An arginine on a β-strand of AtpC, the ATP synthase epsilon chain from Anaplasma, lent a positive charge to a site rich in aliphatic side chains. A 63-residue, two-helix minibinder was modelled against this site. Every structure and outcome described here was predicted, and none rests on a binding measurement.

Target sequence: MECFSVEFVSPERKLTFADVCSLSARTPTGALMVMAHHERAVMDLLPGGVVLRDASSVIDIVVVSNAVMSIKDNTCSVMADIIVLSKDCAEEKLLGVRDVIEKATHDGGLLGELARVDLEFINRVLKG

Starting binder: GKSLEELKQEARETQLFIAIAMVALEDAKKDPKKKERAEKISKLIGILIKMLISIAKQIKALQ

In the binder's first helix, E13 paired with that arginine, target R26, while L16, F17 and I20 gathered around target I61. The second helix ran past target I82, S65 and P47. This binder served as the first working design, and each step's mutations were discarded unless they improved on the working design of the moment.

## Step 1: positions 19, 30 and 37

Changing A to I at position 19, K to E at 30 and R to D at 37 made binding less likely, by the model. Binder I19 reached target I122, and position 30 still had no steady partner. Binder R37 had formed a salt bridge with target E12 and a hydrogen bond to the I83 backbone. Aspartate lost both and put two negative charges together, a plausible source of the setback.

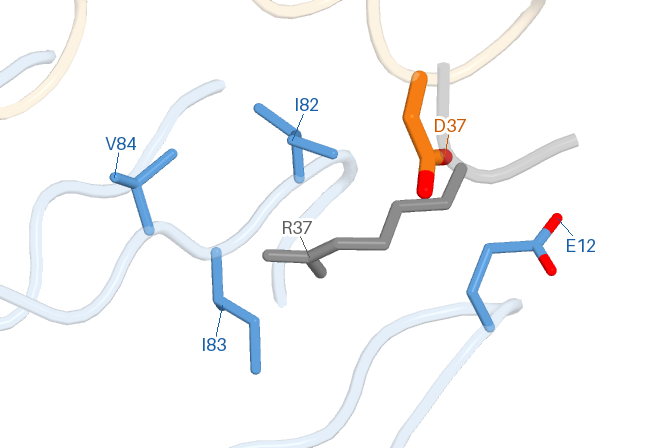
R to D at position 37 near target E12, I82 and I83, with the old side chain gray, the new one orange and target residues blue. Each close-up shows one of several predicted models, with close polar atoms joined by dashes; a bond that most other predictions lack is treated as absent in the text.

## Step 2: positions 13 and 27

E to I at position 13, with D to H at 27, was expected to hurt badly. These first-helix carboxylates had paired with target R26 and K93, respectively. The variant could not be placed reliably, perhaps because neither replacement offered a negative charge.

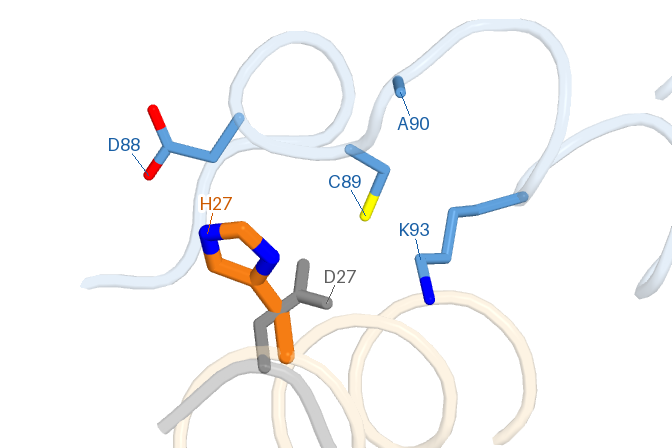
D to H at position 27, with target C89 and K93.

## Step 3: positions 27 and 44

With D to P at position 27 and L to Y at 44, the design was far less likely to bind, by the model. Its placement became uncertain. Proline removed the partner of target K93 and tends to disrupt helices, while tyrosine may have crowded target V64 and S65, where leucine had rested.

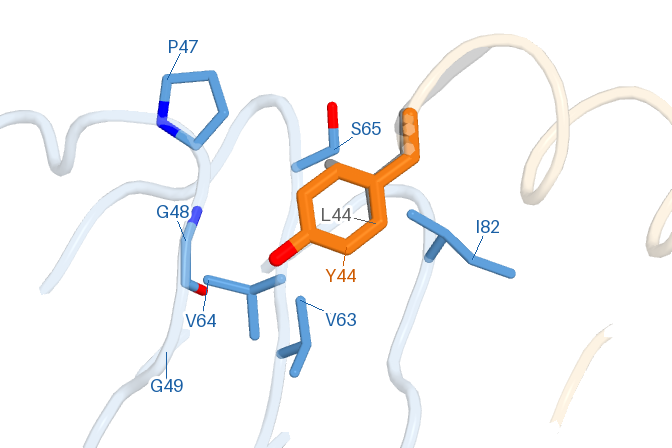
L to Y at position 44, overlaid on the earlier pose beside target V64 and S65.

## Step 4: positions 17 and 59

F to Q at position 17 and I to M at 59 were expected to hurt severely. No dependable pose emerged. Binder I59 had lacked a steady contact, so suspicion fell on losing the ring that had covered target G48, G49, I61 and V63. Glycines leave the backbone exposed, which suits a flat aromatic partner.

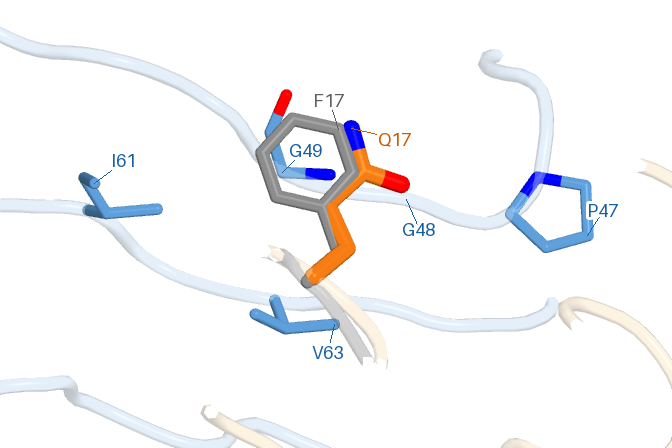
F to Q at position 17, overlaid on the earlier pose with target G48, G49, I61 and V63.

## Step 5: positions 24, 27 and 41

The model judged binding less likely after A to N at position 24, D to Q at 27 and I to L at 41. Binder A24 and I41 had both touched target V84, and D27 had paired with target K93. Disturbed packing or the lost charge could have contributed, but the new pose was too uncertain to tell.

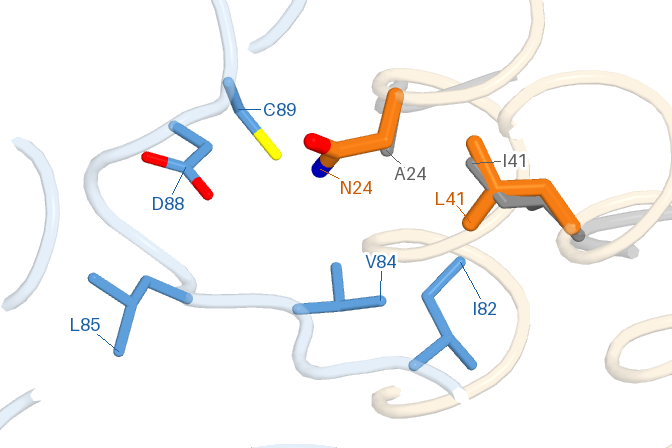
A to N at position 24 and I to L at 41, near target I82 and V84.

## Step 6: positions 17 and 24

F to V at position 17, alongside A to Q at 24, was expected to hurt. The binder had no clear placement. Valine probably covered the target's glycines poorly, and glutamine brought polar bulk where a methyl group had met target V84.

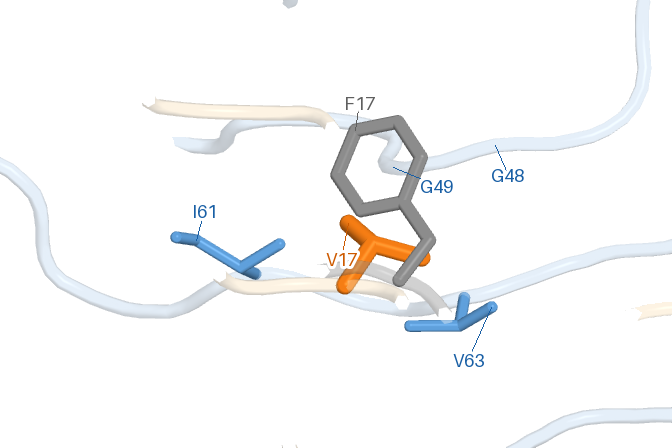
F to V at position 17, with target G48, G49, I61 and V63.

## Step 7: positions 46 and 48

G to K at position 46 and L to I at 48 made the design far more likely to bind, by the model, and both entered the working design. Little changed locally in the second helix: position 46 had no steady partner, and 48 stayed against target P47. The pose shifted, however. Binder K40 gained a salt bridge with target D81, and binder F17 traded target V63 for V51. Replacing glycine may have steadied the helix, or isoleucine's branching may have adjusted the fit.

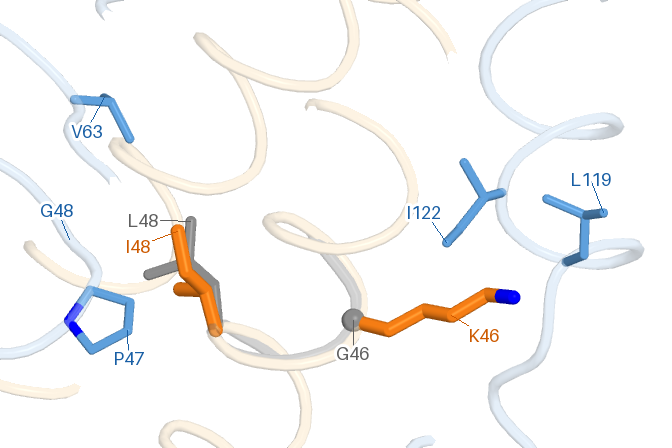
L to I at position 48 and G to K at 46, with target P47 and I122 and the old binder overlaid on the new pose.

## Step 8: positions 52 and 60

The mutations L to F at position 52 and K to M at 60 were expected to hurt greatly. They left the pose unresolved. Binder L52 had lain against target L114, whereas K60 had no regular partner, suggesting that the larger ring fitted poorly.

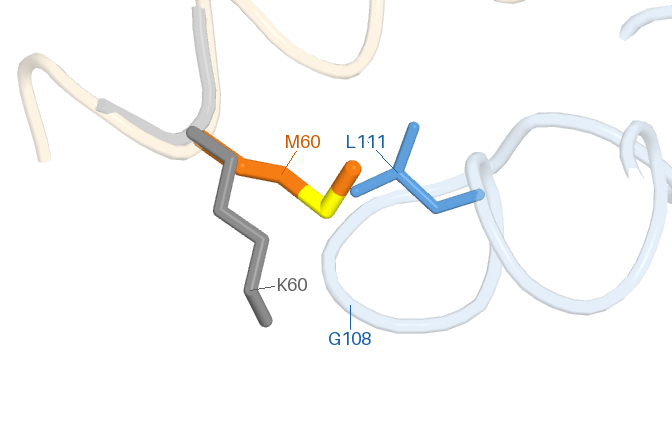
K to M at position 60, overlaid on the earlier pose with target G108 and L111.

## Step 9: positions 22, 37 and 56

Modelled binding became much less likely with M to F at position 22, R to Y at 37 and A to L at 56. No trustworthy pose was found. Tyrosine could not replace arginine's salt bridge to target E12, and added bulk near target V97 and L110 may also have interfered.

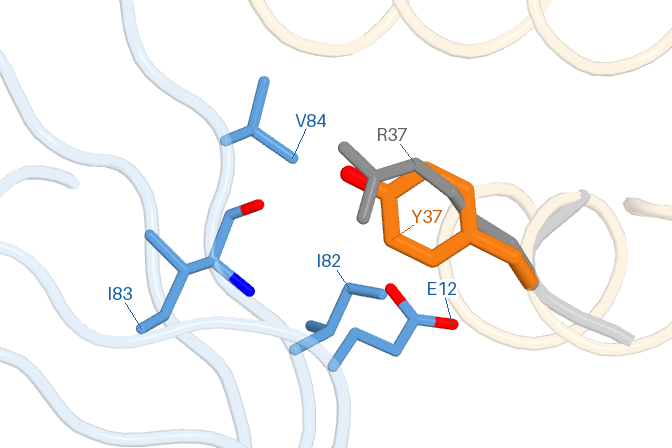
R to Y at position 37, overlaid on the earlier pose near target E12 and I83.

## Step 10: positions 15, 26 and 46

Together, Q to R at position 15, E to S at 26 and K to G at 46 were expected to hurt considerably. Binder Q15 had only grazed target I101, and arginine gained a salt bridge to target D118. Yet binder F17, A19 and K40 lost their packing against target V51, V97 and D81, respectively. Positions 26 and 46 had no steady contacts before or after, so any harm from them was presumably indirect, such as glycine loosening the helix.

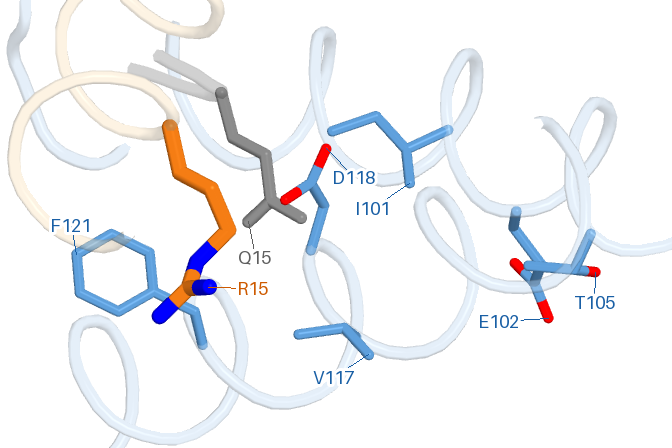
Q to R at position 15, with target I101 and D118.

## Step 11: positions 10, 17 and 53

A variant carrying E to S at position 10, F to M at 17 and I to W at 53 was far less likely to bind, by the model. Its pose was doubtful. Binder E10 had made a backbone hydrogen bond with target R26, and binder I53 had brushed target L111. Removing the ring from the target's glycines was again a possible cause.

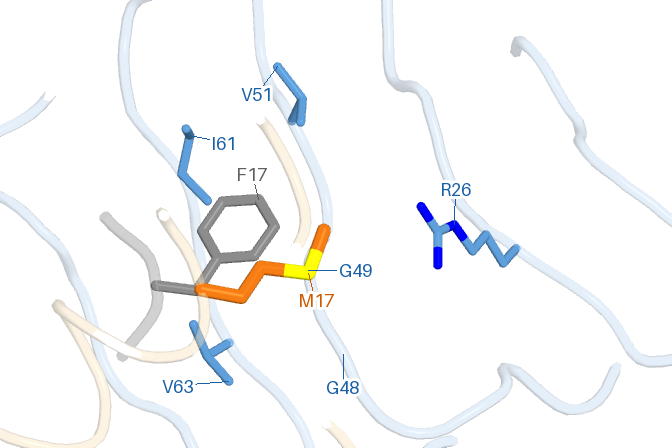
F to M at position 17, with target G48, G49, V51 and I61.

## Step 12: positions 44 and 48

L to F at position 44 and I to L at 48 were expected to hurt markedly. Position 48 kept target P47, and the new ring added target V63 and I82 to its neighbors. In the other helix, binder L16 and I20 lost target I61, while F17 moved from target V51 to V63. Extra packing in one place had apparently unsettled another.

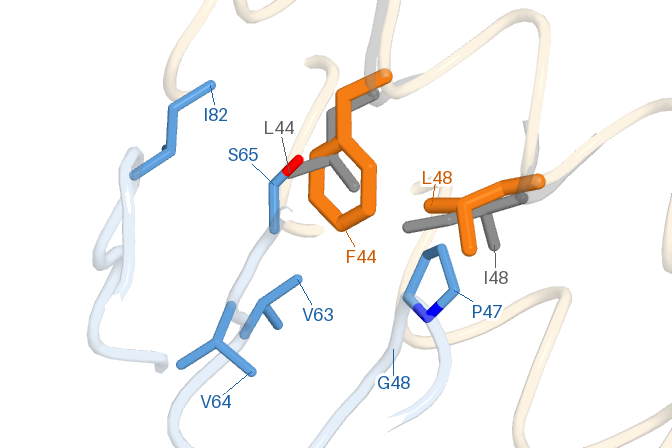
L to F at position 44 and I to L at 48, with target P47, V63 and I82.

## Step 13: positions 15, 17 and 21

By the model, Q to K at position 15, F to W at 17 and A to L at 21 made binding more likely, and all three joined the working design. Where glutamine had scarcely reached, binder K15 lay along target I101, formed a salt bridge with E102 and hydrogen-bonded to T105. Binder W17 kept the glycines and exchanged target V51 and I61 for R26 and V63. Binder L21 settled against target V63 and V84, extending alanine's faint contact. Collectively, these gains seemed to outweigh losses that included binder D27's salt bridge to target K93.

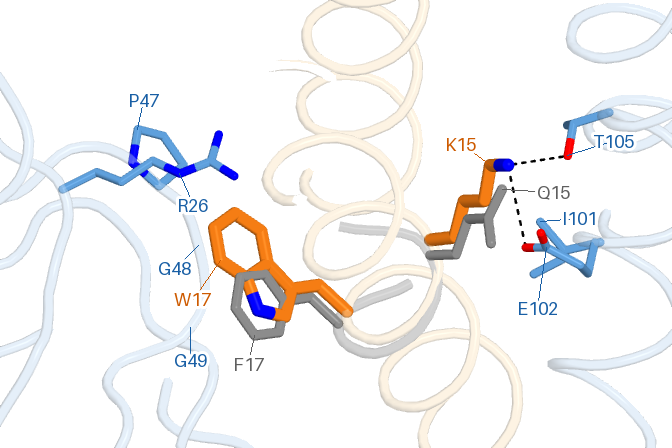
F to W at position 17 and Q to K at 15, with target R26, G48, G49, E102 and T105.

## Step 14: positions 17, 30 and 56

W to Q at position 17, K to E at 30 and A to I at 56 were expected to hurt heavily. Glutamine hydrogen-bonded to the backbone of target G49, and binder E30 relieved a like-charge approach to target K93. However, binder positions 10 and 17 lost their packing on target R26, and 56 lost target L111. The polar gains apparently could not compensate.

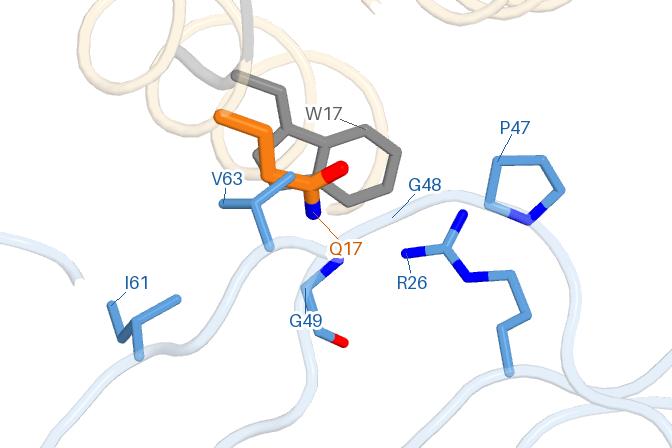
W to Q at position 17, with target R26, G48 and G49.

## Step 15: positions 17, 19 and 26

After W to Q at position 17, A to Y at 19 and E to Y at 26, predicted binding was much less likely. The binder moved, all three positions lost steady contact, and its E13 parted from target R26. Tyrosine may have been too large where alanine had met target V97 and R98, and at 26 it could not sustain the salt bridge to target K93.

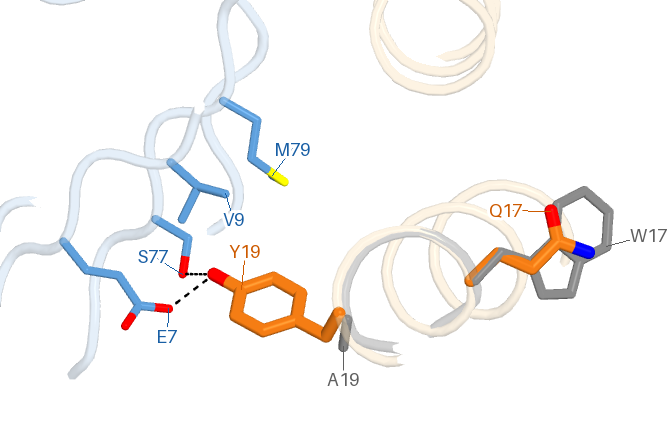
W to Q at position 17 and A to Y at 19, with target E7, V9, S77 and M79 and the old binder overlaid on the new pose.

## Step 16: positions 16, 17 and 26

Combining L to R at position 16, W to F at 17 and E to Q at 26 was expected to hurt sharply. No convincing pose remained. Phenylalanine had served in earlier working designs, so likelier causes were a charge against nonpolar target I61 and the lost pairing with target K93.

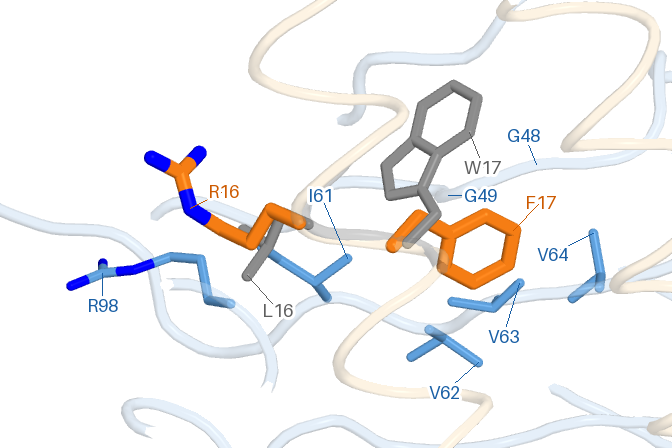
W to F at position 17 and L to R at 16, overlaid on the earlier pose with target G48, G49 and I61.

## Step 17: positions 10, 16 and 24

E to P at position 10, L to A at 16 and A to V at 24 left the design far less likely to bind, by the model. It could not be positioned with confidence. Proline may have distorted the helix beside target R26, alanine offered less surface to target I61, and valine added bulk near target V84.

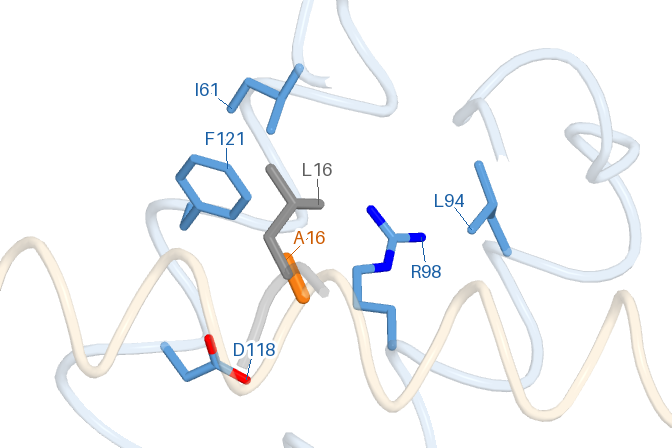
L to A at position 16, with target I61, L94 and R98.

## What the predictions favored

The best design came from step 13. It carried K15, W17, L21, K46 and I48, and was far more likely to bind than the starting binder, by the model.

Final binder: GKSLEELKQEARETKLWIAILMVALEDAKKDPKKKERAEKISKLIKIIIKMLISIAKQIKALQ

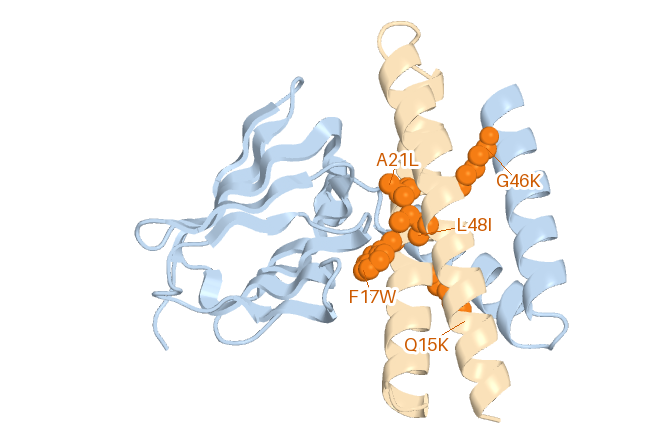
The final complex, with the target pale blue, the binder pale orange and side chains that differ from the start as orange spheres.

Because mutations always came in groups, each positional preference remained an inference. The predictions favored an aromatic ring at binder position 17 over target G48 and G49, flanked by aliphatic residues at 16, 20 and 21 along target I61, V63 and V84. A small residue suited position 19. In the second helix, they favored aliphatic side chains at 41, 44 and 48, with lysine rather than glycine at 46. Complementary charges surrounded this core: binder E13, K15, E26 and R37 met target R26, E102, K93 and E12, respectively.

The predictions argued against removing those charge pairs, giving up the ring at 17, placing proline in the first helix, or putting aromatic bulk at 19, 44 or 52. They favored new contacts that left the central packing largely intact.